Designing a minibinder for a thioredoxin-like protein

The target is a thioredoxin-like domain-containing protein from Paracoccus thiocyanatus.

Target sequence: MYKFCRQSFRLKQLSGPWFAALLVLLAGSWGAAAAELRLLMFEQPGCIYCARWDAEIAPQYPLTDEGKAAPLRRLQFRDPVPPELELDRPVTFTPTFVLLDGNVEAGRLEGYPGEDFFWPLLARLIAGTETAH

Starting binder: DSDEAIERFREFIENLAEMAREHGLPPDEQIYMLETNLEQFLELVDEEDREKVIEAGREEFERWAAQMIYEAQQ

The predicted pose of the binder on its target:
């Protein structure tokens, strides 16, 4: 809702060839801001399903399109959440994966449902950032 | 198609249920987590199969959720 109003104001000032150049700049700025996706993984020692994710996903994660789009950041479940992060709700479960768009939660996966389900679910969350934010 | 999607749905529920049992979450948080993950799973299912998947899984999910609440009250 808020993005509609702001985009409308910006489009009003575009005309002729400058409009094409401005769209390129907006896409670049858009990409810079929206490209700062990050996947938080809340983990703790002794977490069986964290260990399974580390065995099945972690070695290939940075090599995938998803991992390049949303680089991994690990957080300890017991540590205070960095105060700049805006999560939709507290994390109460490990592993919990939170997709950040900047400092704002764009979605999460609570738990690790297995390799076959993790990838399409994550891709879904990443794709959602293009329509919601 | 729909049979395969129903089988993968049951597998998904079973994996999440096993994980939730190991973590000892309060029942309402476990139910919330499962509902959120199920909504996301259904987005992976072809639109034509979703209604069958929901129907086939509803009874199983509700039974599992009720059992979780009952066990937490013991």
């Amino acid at each position: 809702m808020y993005k509609f109003c702001r985009q409308s104001f910006r489009l009003k000032q575009l005309s002729g060839p400058w409009f094409a150049a401005l769209l390129v700049l907006l896409a670049g700025s858009w990409g810079a801001a929206a490209a700062e996706l990050r996947l938080l993984m809340f983990e703790q020692p002794g977490c069986i399903y964290c260990a399974r994710w580390d065995a099945e996903i972690a070695p290939q994660y940075p090599l995938t399109d998803e991992g390049k789009a949303a680089p991994l950041r690990r957080l300890q479940f017991r540590d205070p959440v960095p105060p700049e992060l805006e999560l939709d709700r507290p994390v109460t479960f490990t592993p919990t994966f939170v997709l950040l768009d900047g400092n704002v939660e764009a979605g999460r996966l609570e738990g690790y449902p297995g390799e076959d389900f993790f990838w399409p679910l994550l891709a879904r969350l990443i794709a959602g950032t293009e329509t919601a934010h | 198609d729909s049979d395969e999607a129903i089988e993968r749905f049951r597998e998904f529920i079973e994996n999440l249920a096993e994980m939730a049992r190991e973590h000892g979450l309060p029942p309402d948080e476990q139910i919330y987590m499962l509902e959120t993950n199920l909504e996301q799973f259904l987005e992976l299912v072809d639109e034509e199969d979703r209604e069958k998947v929901i129907e086939a899984g509803r009874e199983e999910f509700e039974r599992w959720a009720a059992q979780m609440i009952y066990e937490a009250q013991q």

All structures here are predicted, and every verdict on binding is computed from them rather than measured.

1. What does Asn37→Arg do in the binder's second helix? Predicted affinity is lower than for the starting design, which remains the baseline, the best design so far. A small neutral amide becomes a long, positive side chain, but neither version docks convincingly, so no contact can be blamed.

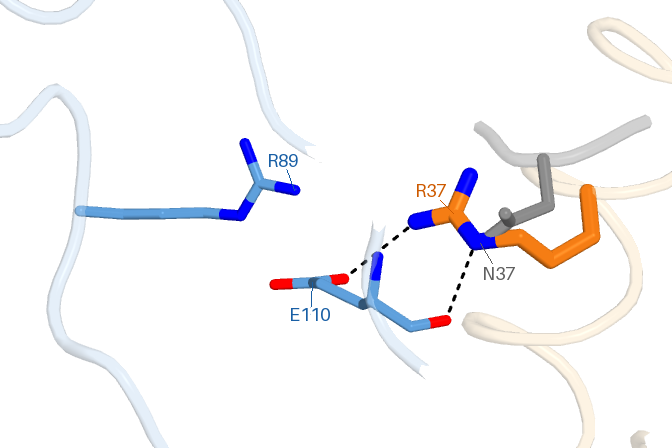
Binder edit Asn37→Arg with target Arg89 and Glu110, showing the old side chain in gray, the new one in orange and target residues in blue. Only one of the repeated predictions is pictured each time, with dashes for its possible hydrogen bonds; the text follows the consensus of the predictions, so the two can differ.

2. How does Phe41→Asp fare, a turn along that helix? It lowers predicted affinity and is dropped. Losing an aromatic ring may remove useful hydrophobic surface, though the binder's placement is uncertain both before and after.

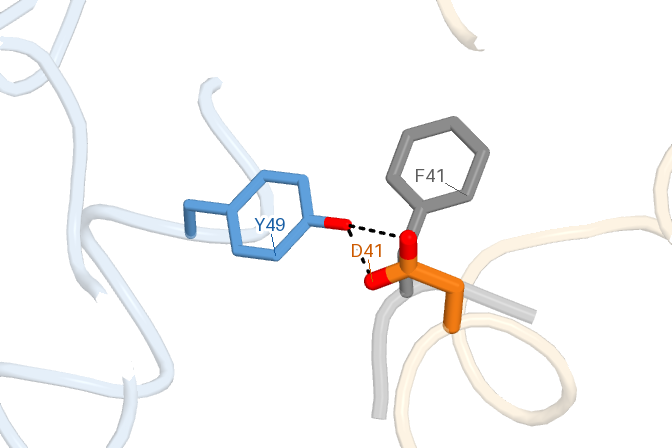
Binder edit Phe41→Asp with target Tyr49, the old binder overlaid on the new pose.

3. And Leu44→Arg, further along the second helix? Predicted affinity is again lower, so leucine stays. Charged groups are costlier to bury than hydrocarbon, but without a reliable pose that explanation is a guess.

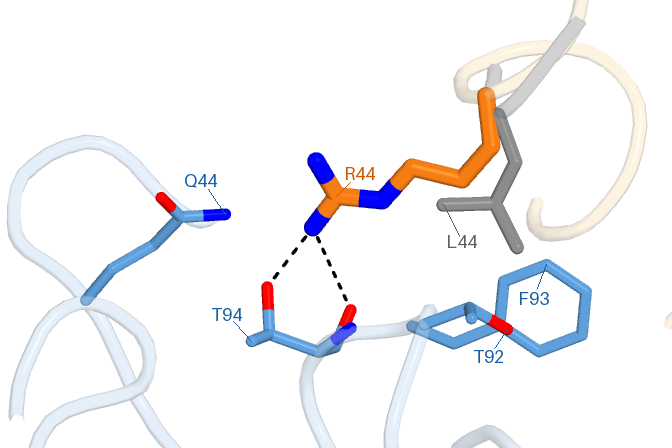
Binder edit Leu44→Arg with target Gln44, Thr92, Phe93 and Thr94, the old binder overlaid on the new pose.

4. What follows from Glu22→Lys in the first helix? Predicted affinity is about the same, and the baseline stands. Reversing this charge leaves the docking as uncertain as before.

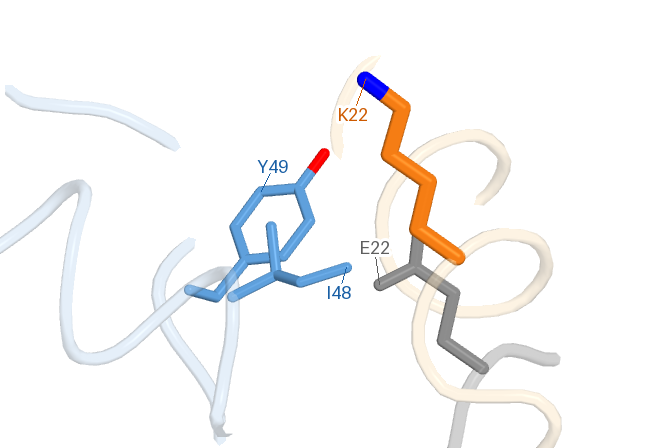
Binder edit Glu22→Lys with target Ile48 and Tyr49.

5. What about Glu11→Asp, earlier in the first helix? There is little change in predicted affinity, and the edit is set aside. The acid is shorter by one carbon, and the binder still has no settled position.

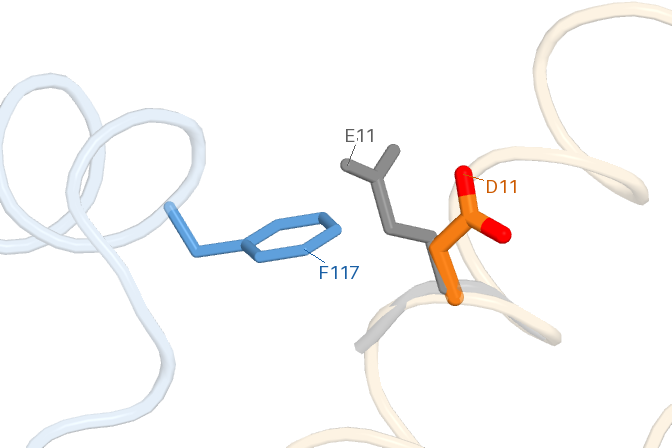
Binder edit Glu11→Asp with target Phe117, the old binder overlaid on the new pose.

6. How does the design respond to Leu25→Phe, in the loop after the first helix? Predicted affinity holds roughly level, so leucine remains. The larger hydrophobic side chain does not produce a trustworthy pose either.

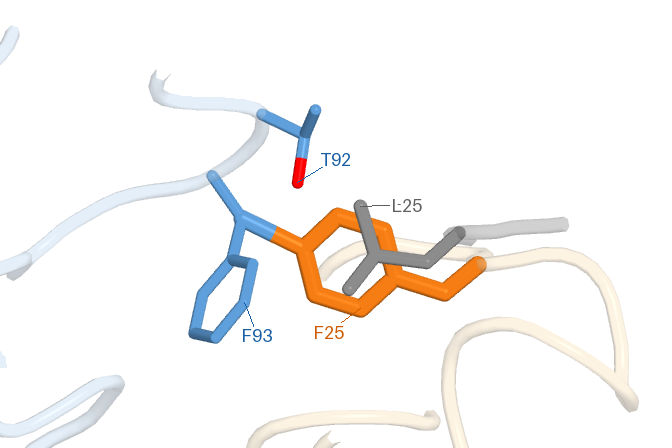
Binder edit Leu25→Phe with target Thr92 and Phe93.

7. What does Ala20→Met do in the first helix? Predicted affinity is higher, and this becomes the baseline. The binder now docks credibly, although Met20 makes no consistent contact with the target. Its longer side chain may help by supporting the binder's own packing, but the contacts cannot tell us.

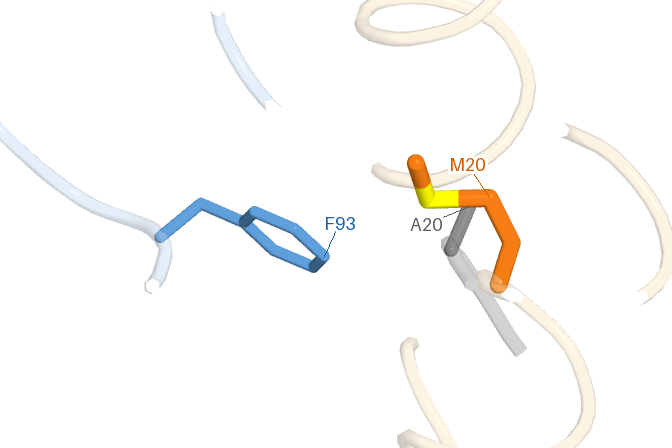
Binder edit Ala20→Met with target Phe93.

8. What happens with Glu11→Ala on this baseline? Predicted affinity is far lower, and the edit is rejected. Glu11 lies near the target's Asp116, an unfavorable pairing of like charges, but also rests against target Phe117. With alanine, the pose becomes unreliable. The lost packing may outweigh any relief from repulsion; the neutral result with aspartate came before there was a pose to lose.

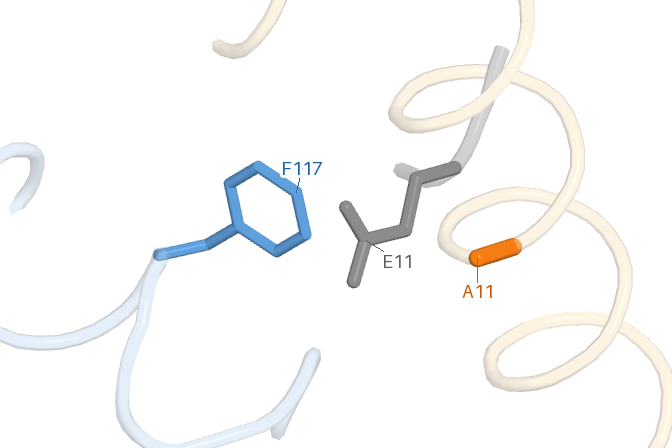
Binder edit Glu11→Ala with target Phe117.

9. How does the neighboring edit Phe12→Trp fare? It gives lower predicted affinity, so phenylalanine stays. Phe12 nestles against a hydrophobic patch formed by target Pro113, Phe117 and Leu121. With tryptophan the docking is no longer dependable, perhaps because the double ring is too large for the space.

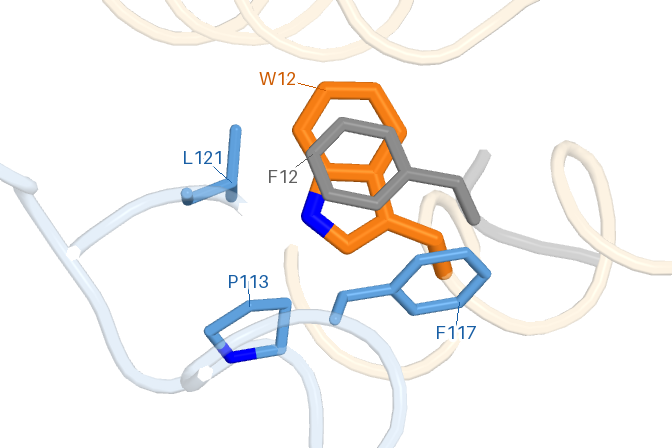
Binder edit Phe12→Trp with target Pro113, Phe117 and Leu121.

10. What comes of Met33→Ile in the second helix? Predicted affinity rises, and isoleucine is carried forward. Both side chains touch target Phe93 and Glu110, but the binder shifts. Its Arg8 gains a salt bridge to target Asp116, while its Glu11 leaves both that acid and target Phe117. Binder Phe12 trades Phe117 for target Gly111 and Tyr112. The stiffer, branched side chain may favor a placement with better charge pairing.

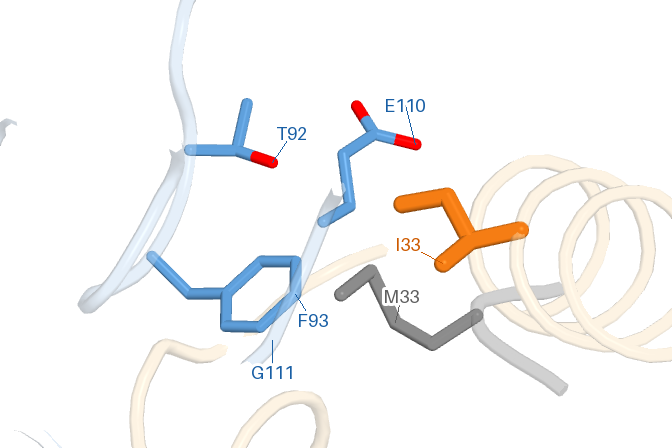
Binder edit Met33→Ile with target Thr92, Phe93, Glu110 and Gly111.

11. What does His23→Gln bring at the end of the first helix? The result is higher predicted affinity and a new baseline. Histidine hydrogen-bonds to target Gln44 and leans on target Phe77 and Phe93. Glutamine gives up Phe77, keeps the other two, and adds packing and hydrogen bonds with target Thr94, including its backbone. A flexible amide seems well suited to reaching this loop. Elsewhere, binder Met19 meets target Phe93 and binder Arg8 packs against target Asp116, while binder Phe12 leaves target Gly111.

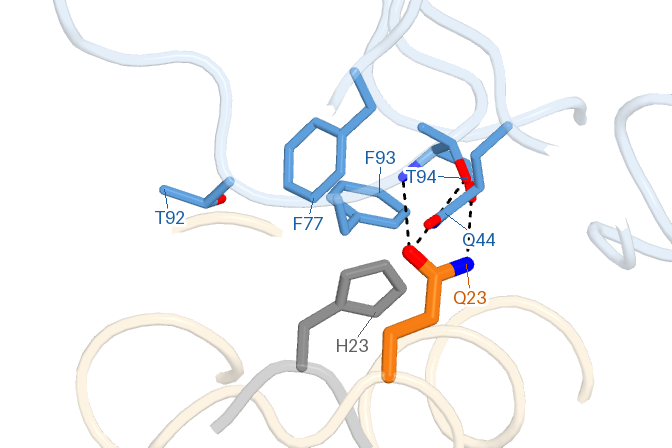
Binder edit His23→Gln with target Gln44, Phe77, Phe93 and Thr94.

12. How does Phe12→Tyr compare with the baseline? Predicted affinity is lower, and the edit is discarded. Tyrosine keeps phenylalanine's contacts with target Tyr112 and Pro113, reaches Tyr49 and Gly111, and hydrogen-bonds to the Tyr112 backbone. Binder Arg8 stops packing against target Asp116. These contacts do not explain the decline well, though the hydroxyl may be costly to accommodate.

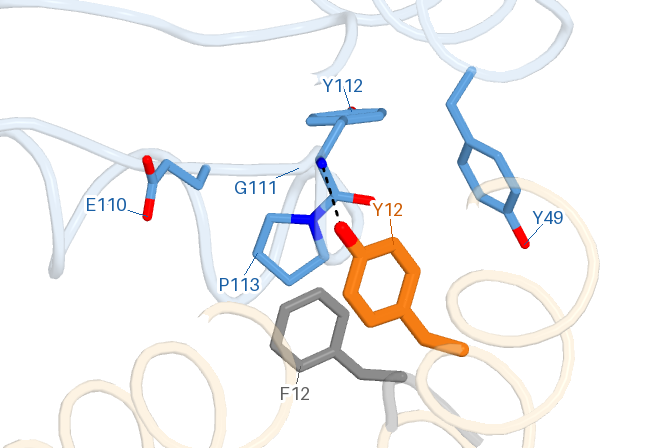
Binder edit Phe12→Tyr with target Tyr49, Gly111, Tyr112 and Pro113.

13. What is the effect of Glu43→Ala, late in the second helix? Predicted affinity barely moves, and glutamate is retained. Alanine still touches target Arg124 but cannot form glutamate's salt bridge with it. That ion pair apparently adds little, as is common when charges remain exposed to water.

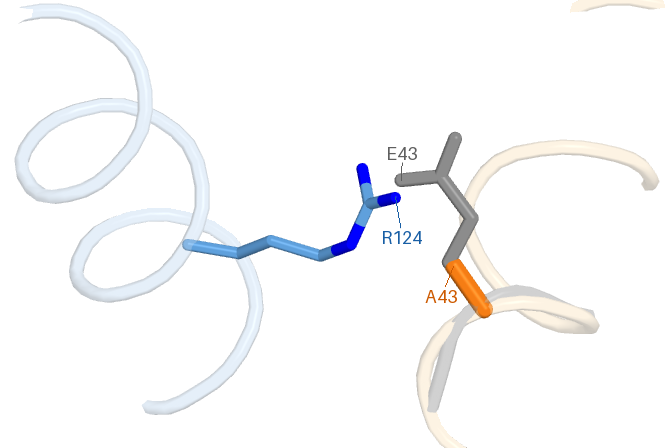
Binder edit Glu43→Ala with target Arg124.

14. And next door, what does Leu44→Ile do? Predicted affinity is higher, so isoleucine joins the baseline. Either isomer sits against target Pro120, Leu121 and Arg124, and binder Arg8 loses its packing on target Asp116. No new contact accounts for the gain, but the different branching may fit this helix surface more closely. The largely hydrophobic setting, with a positive charge nearby, could also explain arginine's poor showing in round 3.

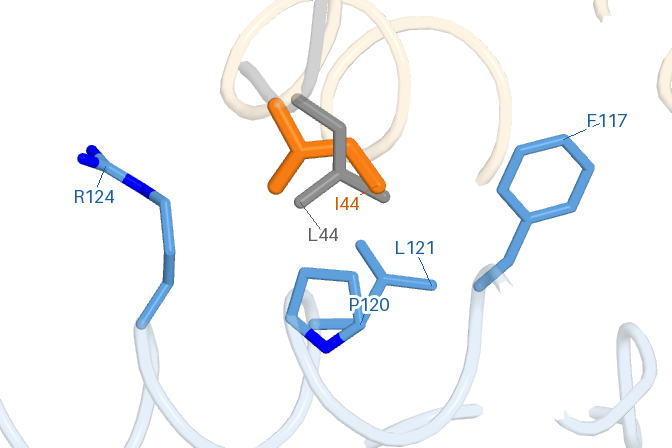
Binder edit Leu44→Ile with target Phe117, Pro120, Leu121 and Arg124, the old binder overlaid on the new pose.

15. What does Asn15→Arg do midway along the first helix? Predicted affinity ends up much lower, and asparagine stays. Asn15 both touches and hydrogen-bonds to target Tyr49. Arginine keeps the packing, loses the bond and brings its positive charge near target Arg52. Binder Phe41 also parts from target Pro113. Repulsion and the missing bond probably both contribute.

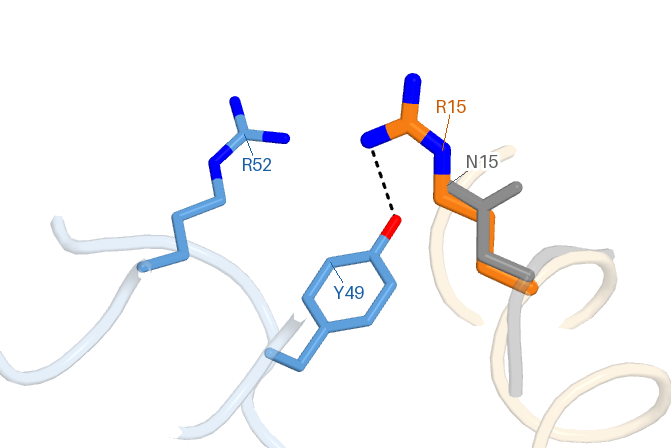
Binder edit Asn15→Arg with target Tyr49 and Arg52.

16. How does Gln23→Met turn out? Predicted affinity falls, leaving the baseline as it is. Methionine keeps the contact with target Phe93 and adds Tyr49, but loses glutamine's hydrogen bond to the target's Thr94 backbone. The binder shifts: its Glu11 and Phe12 return to target Phe117, and Phe12 swaps target Tyr112 for Leu121. Binder Arg8 loses its salt bridge to target Asp116, and binder Asn15 its hydrogen bond to target Tyr49. The amide may therefore help hold the whole first helix in place.

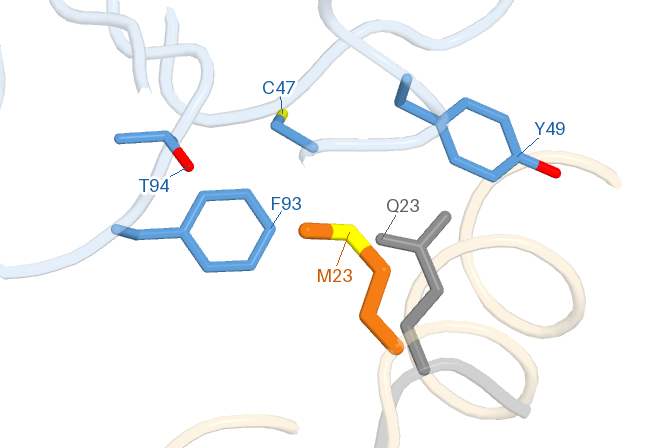
Binder edit Gln23→Met with target Tyr49, Phe93 and Thr94, the old binder overlaid on the new pose.

17. What does Phe12→Tyr do now that the baseline carries Ile44? This time predicted affinity is far lower, and the edit is rejected. Phenylalanine touches target Tyr112 and Pro113, whereas tyrosine keeps only Pro113 and lacks the hydrogen bond of round 12. Together with the tryptophan result, this suggests a site with little tolerance for anything larger or more polar than a plain phenyl ring.

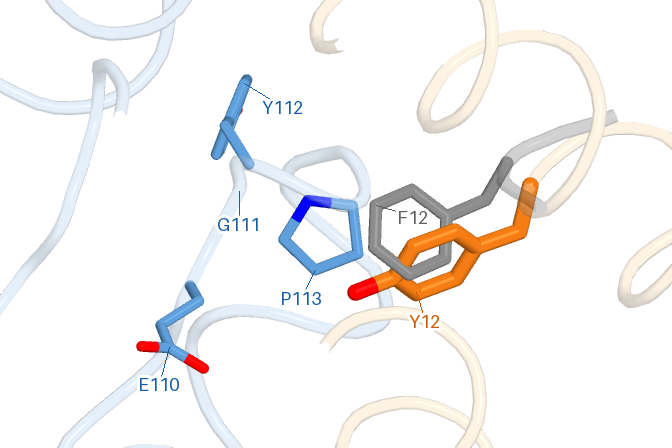
Binder edit Phe12→Tyr with target Glu110, Gly111, Tyr112 and Pro113.

The best design is the one from round 14, carrying Ala20→Met + His23→Gln + Met33→Ile + Leu44→Ile. Its predicted affinity is far higher than the starting design's, and its interface is modelled with confidence.

Final binder: DSDEAIERFREFIENLAEMMREQGLPPDEQIYILETNLEQFLEIVDEEDREKVIEAGREEFERWAAQMIYEAQQ

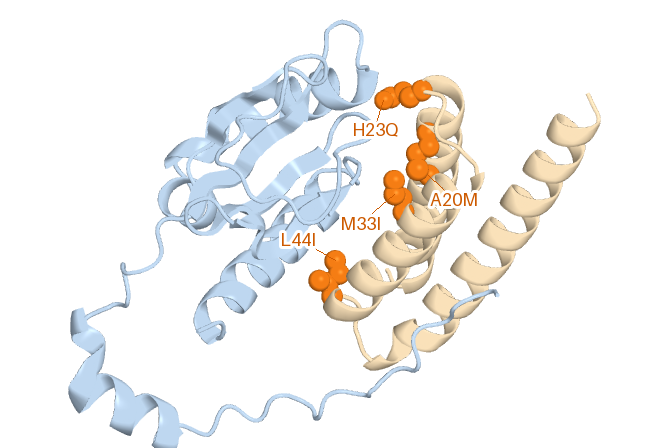
The final complex, with the target in pale blue, the binder in pale orange and the side chains that differ from the start as orange spheres.

The predictions favor a binder that covers two hydrophobic areas of this target. Target Phe93 is surrounded by binder Leu16, Met19, Met20, Gln23, Leu25 and Ile33. Along the target's stretch from Tyr112 to Arg124, binder Phe12 lies on Tyr112 and Pro113, binder Phe41 on Pro113 and Phe117, and binder Ile44 on Pro120, Leu121 and Arg124. Shape seems to matter, with isoleucine preferred at binder positions 33 and 44, phenylalanine at 12 and methionine at 20.

Around these areas, the models favor neutral amides at binder positions 15 and 23, bonding to target Tyr49 and the Thr94 backbone respectively. The best pose also pairs binder Arg8 with target Asp116, and binder Asn37 and Gln40 with the target backbone at Glu110 and Arg108. The salt bridge from binder Glu43 to target Arg124 appears dispensable.

The predictions argue against tyrosine or tryptophan at binder position 12, arginine at 15 near target Arg52, and methionine at 23. Alanine at 11 is disfavored in the earlier pose, as are arginine at 37 or 44 and aspartate at 41, although those last three were tried only while the docking was uncertain.